# Editing a minibinder against a chemotaxis protein

The target is a chemotaxis protein, or possibly one domain of it. The site lies mostly on its strands and mixes hydrophobic side chains with charged ones. The binder is a helical miniprotein of 77 residues.

Target sequence: MKLEGMILDDSDIIQETKTDRGTGQQIQIGKLNLITTNPTSTIEVKIGTDLWNGGEGGKILKQFIGKRMNFEVEYKAFSFGNDEGKHVSLTGFHLFALPESNK

Starting binder: MNERREMLKEMGELMAENFEKYLEGKVSDETKKKFYEMMEEFKEALEDPDVSDDDLEDILFEVMEFFMALKAEVAEQ

Here is the predicted structure of the unmutated complex.
């Protein structure tokens, strides 16, 4: 899906390092804070290792700071319940593609 | 354990309950073993104080995506 928003500052593009518990290898991922429009809101967009690409994804995103534009994201939503009436939901936005460098 | 980790724990428990009820009997032994291995990794991460809430959530998302893929495969049988 396309989501209209803006990156406000360098601090909204964040690298995170985590350890793959199965292999013990350190992997790098990203996190992006966006200010959306219609309605105005703040959302967190997770960036997987492929798009983060060792930090190159962050460098590309920095070129778009201050620009109101459409970001390609995937909304992931999961919910589970049981016969006892319990119901839990978890959602998140994930970056689907990096923005194109067309000024 | 904080409120966010308690929610993630409960979600994993509900997902495992749904797997046992609706999917376990309809998937291969290899697939069942893989699901339970992924669930053990989640449970170990849940109890590990060095695993952040964000990392725990990412682990759970991976298991939930695997669950949904299995649900889709079973539905097409």
């Amino acid at each position: 899906m396309k989501l209209e928003g803006m990156i406000l500052d360098d601090s909204d593009i964040i690298q995170e390092t985590k350890t793959d518990r199965g292999t013990g290898q350190q992997i790098q991922i990203g996190k992006l804070n966006l200010i959306t429009t219609n309605p105005t809101s703040t959302i967190e967009v997770k960036i997987g290792t492929d798009l983060w690409n060792g930090g190159e994804g962050g460098k590309i995103l920095k070129q778009f700071i201050g620009k109101r534009m459409n970001f390609e994201v995937e909304y992931k939503a999961f919910s589970f319940g049981n016969d006892e009436g319990k119901h839990v939901s978890l959602t998140g936005f994930h970056l689907f593609a990096l923005p194109e460098s067309n000024k | 354990m904080n409120e966010r980790r308690e929610m993630l724990k409960e979600m994993g428990e509900l997902m495992a309950e749904n797997f046992e009820k609706y999917l376990e009997g309809k998937v291969s032994d290899e697939t069942k073993k893989k699901f339970y291995e992924m669930m053990e990794e989640f449970k170990e991460a849940l109890e590990d104080p060095d695993v952040s809430d964000d990392d725990l959530e990412d682990i759970l998302f991976e298991v939930m995506e695997f669950f949904m893929a299995l649900k889709a495969e079973v539905a097409e049988q």

Binder helices 1 and 3 cover the target's Phe78, Phe80, Val88 and Leu90, and acidic residues on helix 3 meet target lysines. All structures and outcomes here are computed, with no experimental confirmation. Each variant is compared with the baseline, the best design up to that point.

## M11I+L14I

Does M11I+L14I strengthen predicted binding? No, it gets weaker, and the baseline stands.

In helix 1, Ile11 keeps methionine's contacts with target Phe80, Val88 and Leu90 but loses Phe78 and Ser89. Ile14 trades target Asn82 for Gly81. Isoleucine branches close to the backbone and may fit less well, though the two edits cannot be judged separately.

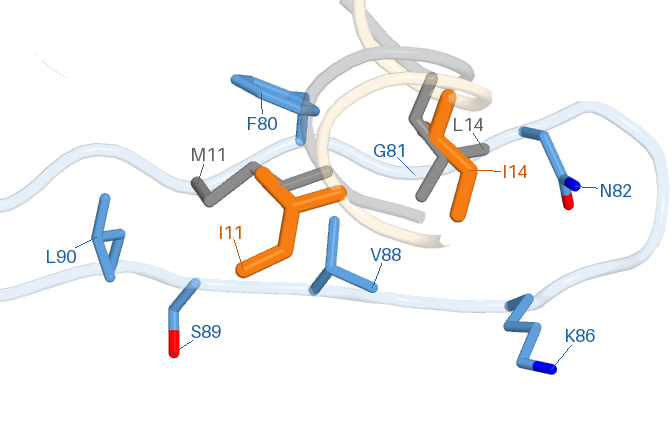
M11I+L14I near target Phe80, Val88 and Leu90, with old side chains gray, new ones orange and target residues blue. Throughout, dashed lines are the polar contacts of just the one model drawn; the discussion ignores those that don't recur across predictions.

## M64L+E65Y

Does M64L+E65Y undermine the baseline's predicted binding? Yes, severely, and both edits are dropped.

In helix 3, Met64 lies against target Phe78 and Phe80, while Glu65 forms a salt bridge with target Lys76. Tyrosine lacks the charge for that bridge, a possible cause, but the variant cannot be placed reliably on the target.

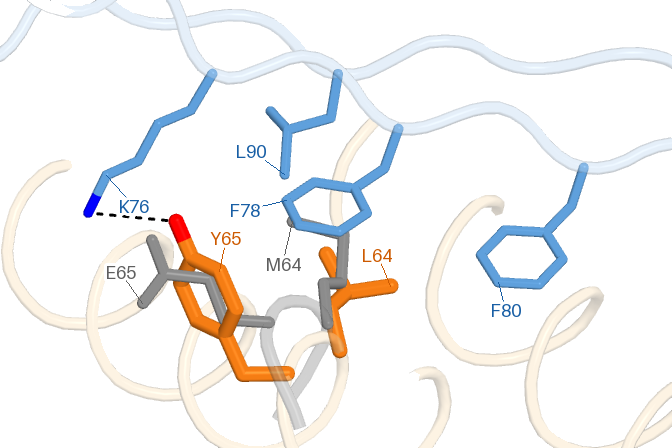
M64L+E65Y near target Lys76, Phe78 and Phe80.

## M11I+E24V+D55W

What is the expected outcome of M11I+E24V+D55W? Binding likely improves, and this variant becomes the baseline.

In helix 3, Trp55 keeps aspartate's contact with target Lys18 and adds Ile29, a good partner for a broad aromatic ring. Ile11 touches only target Val88 and Leu90, and loop position 24 has no lasting contact before or after. Binder Tyr22 and Ser52 gain hydrogen bonds to target Asp83 and Glu16, respectively. Tryptophan is a plausible contributor, but its effect is not isolated.

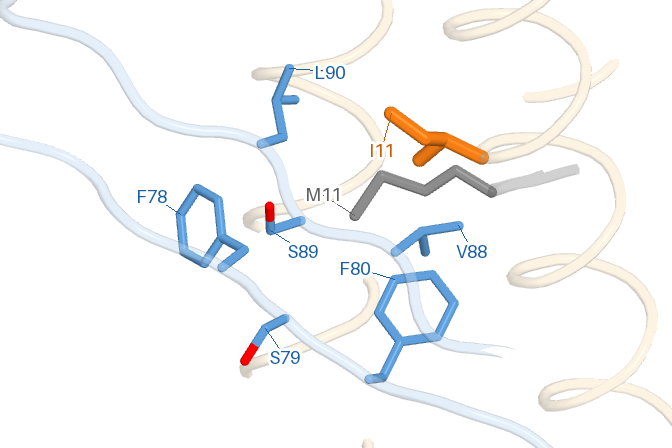
M11I near target Phe80, Val88 and Leu90.

## Y22P+K71I

Does Y22P+K71I strengthen modelled binding? No, it weakens, so neither edit is kept.

Pro22 loses tyrosine's hydrogen bond to target Asp83, and proline may also disturb helix 1. Ile71, in helix 3, gives up only a glancing contact with target Phe80, making position 22 the likelier cause.

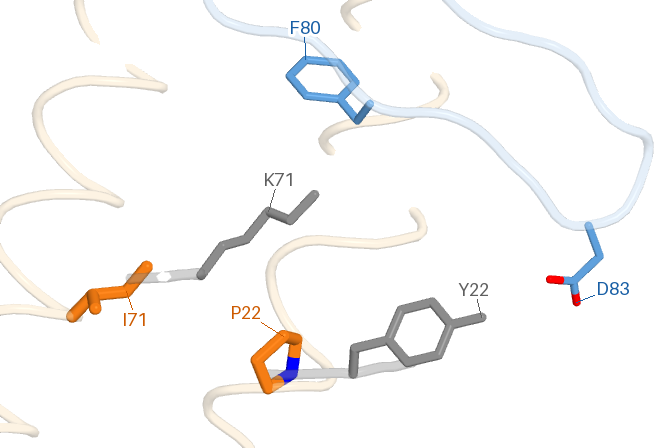
Y22P+K71I near target Phe80 and Asp83.

## N18R+D58E+F61L

Does N18R+D58E+F61L undermine the baseline? Yes, predicted binding falls sharply, and the edits are discarded.

No dependable binding arrangement emerges. In the baseline, binder Asn18 hydrogen-bonds to the target's Gly81 backbone, and Asp58 pairs with target Lys46. Phe61, in helix 3, nestles among target Lys46, Lys76, Phe78, Leu90, Thr91 and His94. Leucine may underfill that space, although the other edits could contribute.

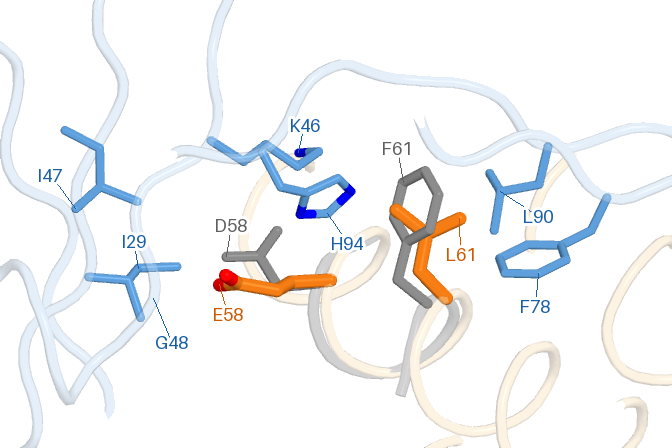
F61L and D58E, laid onto the earlier design's pose, near target Lys46, Phe78, Leu90 and His94.

## K21E+E57D+E65R

How is K21E+E57D+E65R expected to fare? Binding is likely much impaired, and the baseline holds.

The modelled placement is uncertain, but the old contacts suggest reasons. Binder Glu57 and Glu65 pair with target Lys46 and Lys76, respectively. Asp57 has less reach, Arg65 would face a like charge, and Glu21 puts an acid where lysine grazed target Asp83.

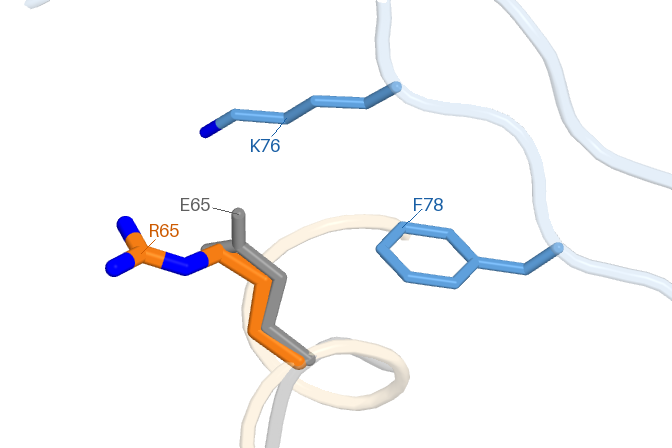
E65R, laid onto the earlier design's pose, near target Lys76 and Phe78.

## N18Q+E44F

Does N18Q+E44F strengthen predicted binding? No, it stays about the same, and the baseline is retained.

In helix 1, Gln18 exchanges a hydrogen bond to the target's Gly81 backbone for contact with Phe80. In helix 2, Phe44 still touches target Arg21 but loses glutamate's salt bridge. Neither polar interaction appears essential.

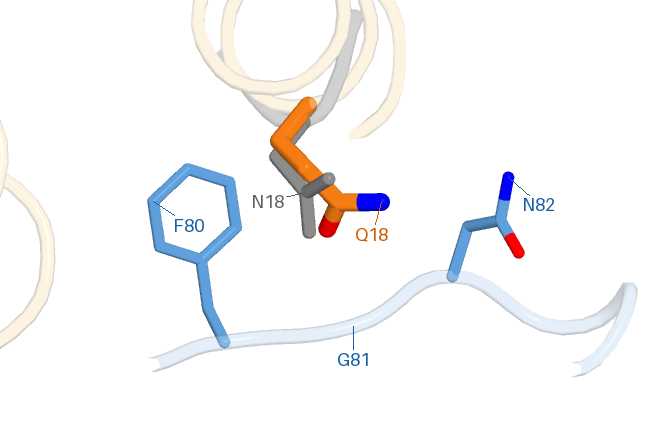
N18Q near target Phe80, Gly81 and Asn82.

## K21E+E57D+F61M

Does K21E+E57D+F61M undermine predicted binding? Yes, badly, so the baseline stays.

No trustworthy complex is modelled. Flexible Met61 may be a poor substitute for the flat ring against target Phe78 and Leu90. However, K21E and E57D also appear in an earlier steep decline, so weakened pairing with target Lys46 or repulsion from Asp83 could equally be responsible.

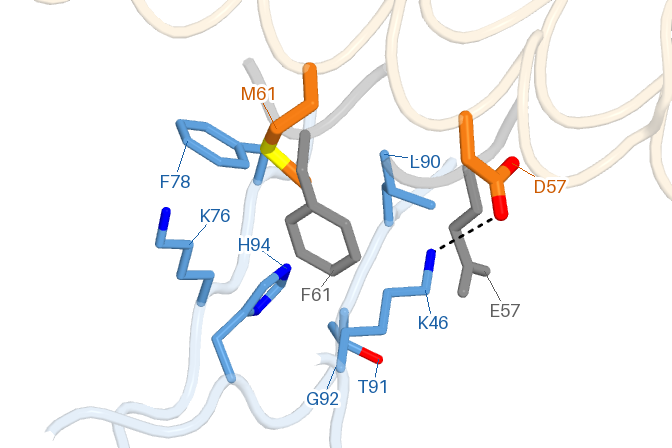
F61M and E57D near target Lys46, Phe78, Leu90 and His94.

## E10D+L14M+K21R

What does the prediction give for E10D+L14M+K21R? Binding is likely impaired, and none is carried forward.

All three sit in helix 1. Met14 trades target Gly81 for Lys86, while positions 10 and 21 only brush the target before and after. Binder Tyr22 loses its hydrogen bond to target Asp83. These modest shifts do not clearly explain the decline.

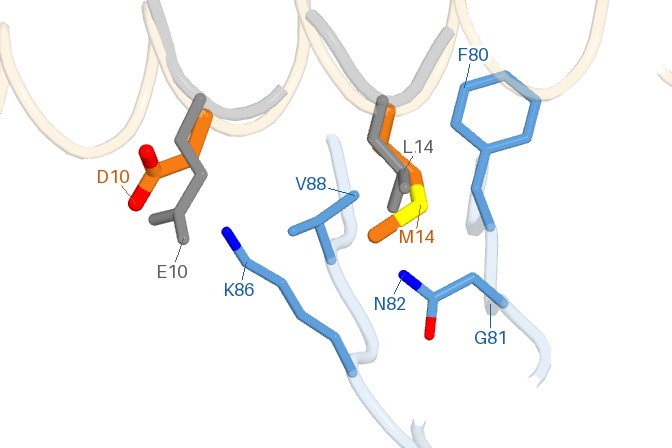
L14M and E10D near target Phe80, Lys86 and Val88.

## D54V+M64Q

Does D54V+M64Q strengthen modelled binding? No, it becomes far weaker, and both edits are dropped.

The variant has no reliable placement. Val54 cannot keep aspartate's salt bridge to target Lys31, and Gln64 brings a polar amide to where methionine met target Phe78, Phe80 and Leu90. Either mismatch on helix 3 could be costly.

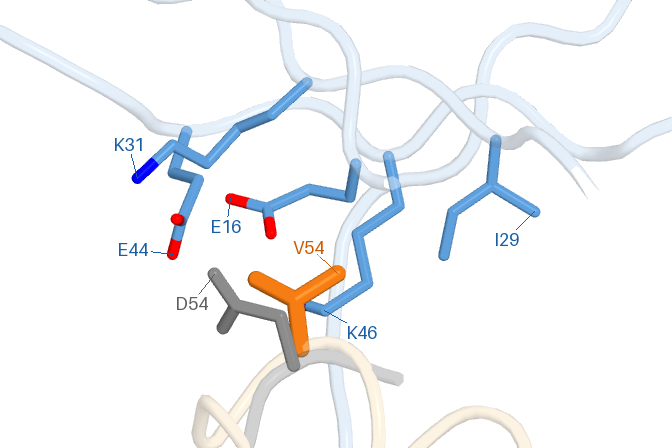
D54V near target Glu16, Lys31 and Lys46.

## E65F

Does E65F undermine the baseline? Yes, predicted binding drops steeply, and Glu65 stays.

Binder Glu65 rests against target Lys76 and Phe78 and pairs with the lysine's charge. Changing it alone leaves no credible modelled complex. Together with the tyrosine and arginine variants, this suggests that the position needs an acid of suitable shape.

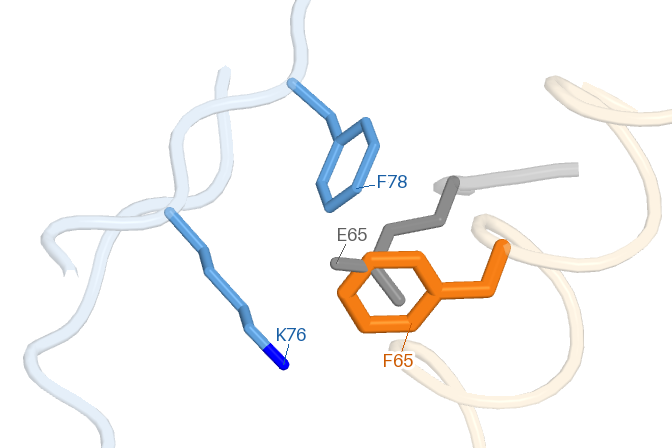
E65F near target Lys76 and Phe78.

## D58N

What is the expected outcome of D58N? Binding likely improves, making this the new baseline.

Asn58 still touches target Ile29 but gives up the salt bridge to Lys46. Binder Glu17 gains a hydrogen bond to target Asn82, and Trp55 reaches target Gln28. With binder Asp54 and Glu57 nearby, a neutral amide may relieve crowding of negative charge and sit more comfortably beside the hydrophobic Ile29.

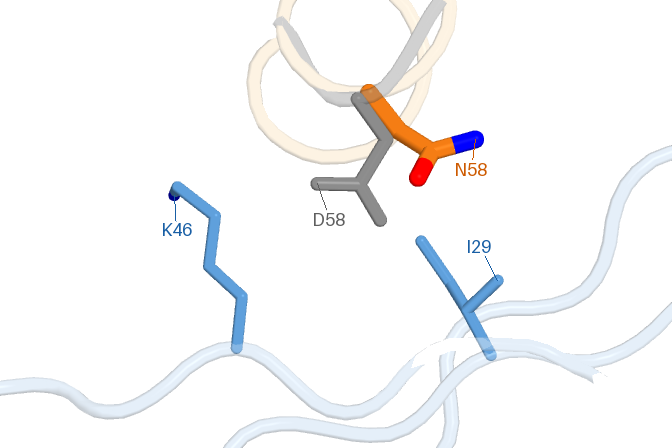
D58N near target Ile29 and Lys46.

## D54S+W55M

Does D54S+W55M strengthen predicted binding? No, it weakens, and the baseline is unchanged.

Ser54 removes a charge close to target Glu16 and Glu44 but sacrifices the salt bridge to Lys31. Met55 covers much the same strands as tryptophan, trading target Gln28 for Thr17. The lost bridge, the lost ring or both may be responsible.

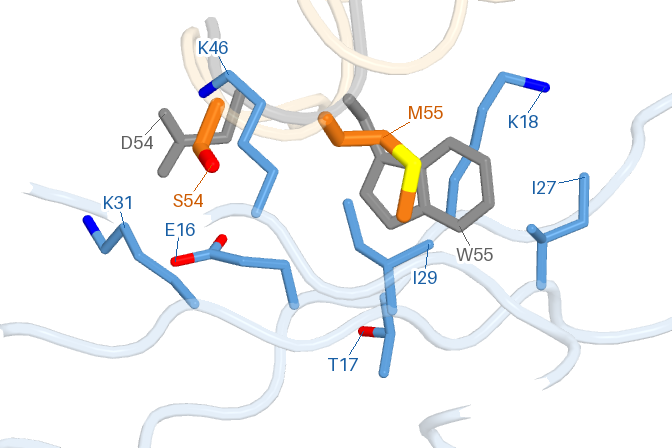
W55M and D54S near target Glu16, Lys18, Ile29 and Lys31.

## E17D+E44Y+F67M

Does E17D+E44Y+F67M undermine predicted binding? No, it keeps pace, though without replacing the baseline.

Asp17 loses the hydrogen bond to target Asn82, and Met67 loses contact with target Phe80. Tyr44 meets target Arg21, where glutamate no longer had a consistent contact, and binder Trp55 and Ile59 add packing. Gains and losses may cancel.

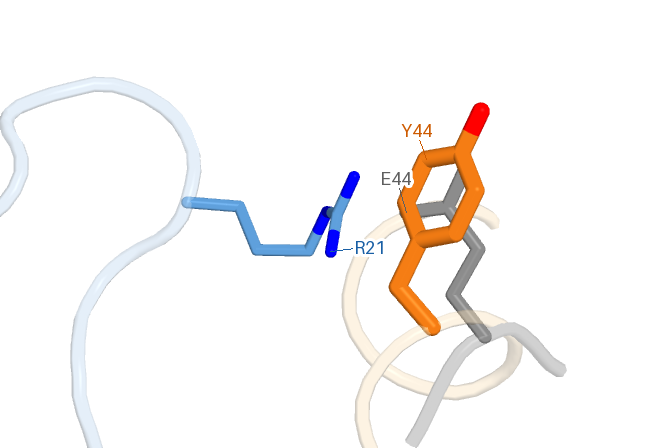
E44Y near target Arg21.

## E10D+L14F+L60F

How is E10D+L14F+L60F expected to fare? Binding is likely impaired, so the edits are left out.

The shorter Asp10 loses target Lys86 and Val88. Phe14 adds Lys86 to leucine's contacts, while Phe60, like leucine, touches only target Leu90. Binder Ile11 loses Leu90, hinting that the larger rings displace a useful neighbor.

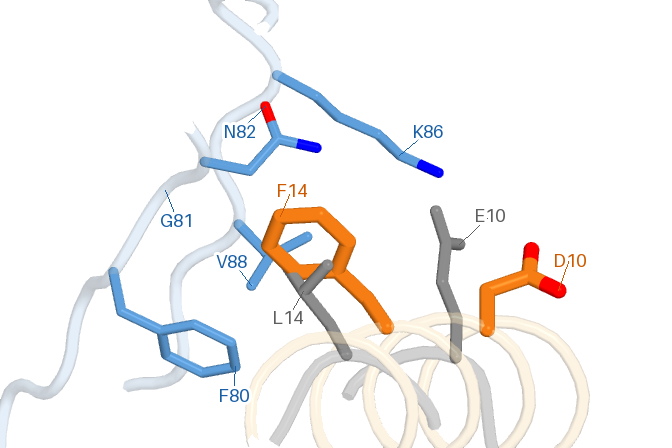
L14F and E10D near target Phe80, Lys86 and Val88.

## E10I+F67L

Does E10I+F67L strengthen modelled binding? No, it gets weaker, and the baseline remains.

Ile10 only skims target Val88, whereas glutamate lay against both Val88 and Lys86. Leu67 loses target Phe80. That loss also occurs with Met67 in a variant that keeps pace, so suspicion leans toward position 10, where a long acid suits the neighboring lysine.

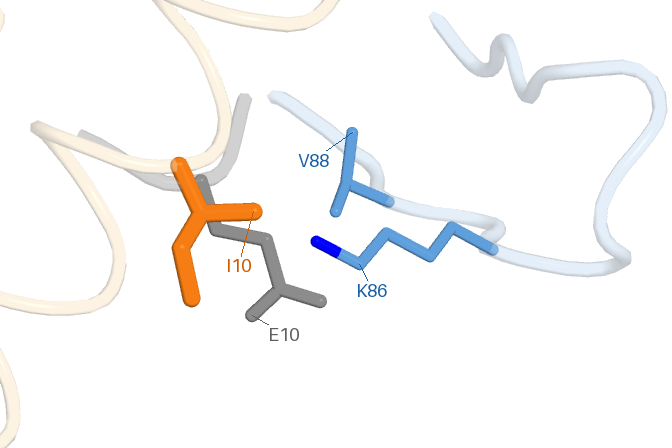
E10I near target Lys86 and Val88.

## N18H+M64A

Does N18H+M64A undermine the baseline's predicted binding? No, it builds on it and becomes the baseline.

His18 loses the hydrogen bond to the target's Gly81 backbone. Ala64 keeps target Phe78 but releases Phe80 and Leu90. Elsewhere, binder Ile11 gains target Phe80, Trp55 gains Thr49 and Ile59 gains Lys18. A small residue at 64 may let the helices settle better, though neither edit is tested alone.

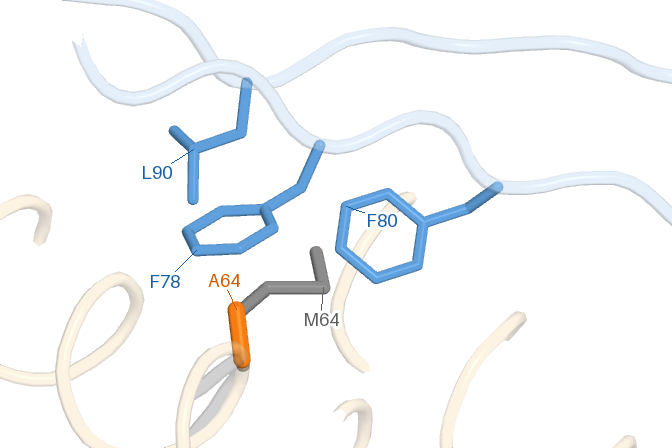
M64A near target Phe78, Phe80 and Leu90.

## L14I+D54S+E65D

What is the expected outcome of L14I+D54S+E65D? Binding is likely much impaired, and the baseline stands.

Ile14 keeps leucine's partners. Ser54 swaps the salt bridge to target Lys31 for hydrogen bonds to target Glu44 and Lys46. Asp65 still pairs with target Lys76 but no longer rests against it or Phe78, and binder Trp55 and Ile59 lose contacts. Helix 3 may be seated less well, with charge alone insufficient at 65.

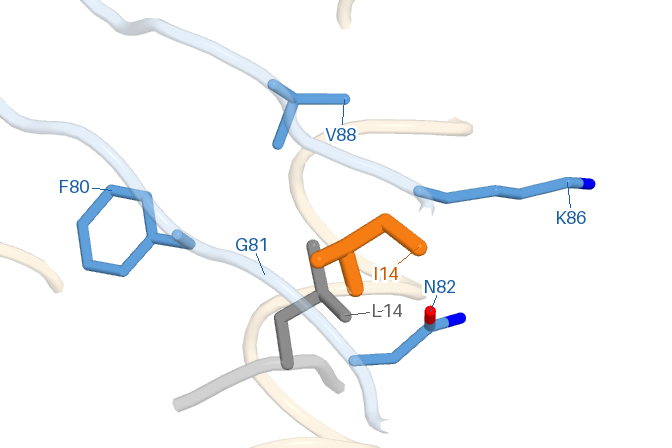
L14I near target Phe80, Asn82 and Val88.

## What this target wants from a binder

The best design carries M11I+N18H+E24V+D55W+D58N+M64A. It has a confidently modelled interface and is predicted to bind far better than the starting binder.

Final binder: MNERREMLKEIGELMAEHFEKYLVGKVSDETKKKFYEMMEEFKEALEDPDVSDDWLENILFEVAEFFMALKAEVAEQ

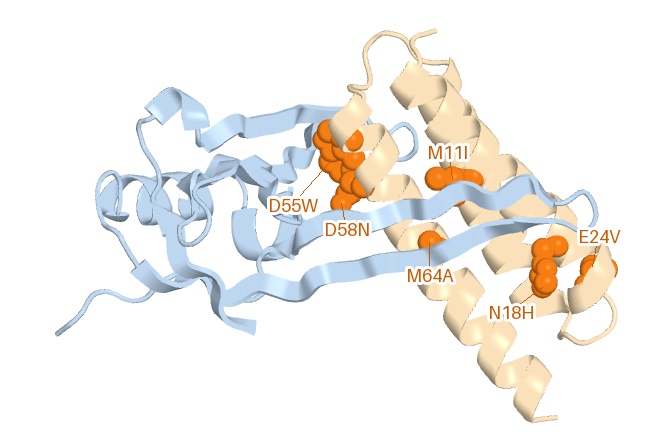
The final complex, with the target pale blue, the binder pale orange and side chains that differ from the start as orange spheres.

The predictions favor hydrophobic cover over target Phe78, Phe80, Val88 and Leu90, supplied by binder Ile11, Leu14, Met15, Leu60, Phe61 and Met68, with a small alanine at 64. They also favor tryptophan at binder position 55, spread over target Lys18, Ile27 and Ile29, and Tyr22 hydrogen-bonded to target Asp83.

Acids are favored selectively: binder Glu10 with target Lys86, Asp54 with Lys31, Glu57 with Lys46 and Glu65 with Lys76. At binder position 58, neutral asparagine is preferred despite the lost salt bridge. Binder positions 18 and 44 appear more tolerant.

The predictions argue against replacing the binder's Leu14 or Phe61, removing the charge at 54, shortening the glutamates at 10, 57 or 65, and placing an aromatic or positive residue at 65. Only D58N and E65F are tested alone, so the remaining preferences are inferred from combined edits.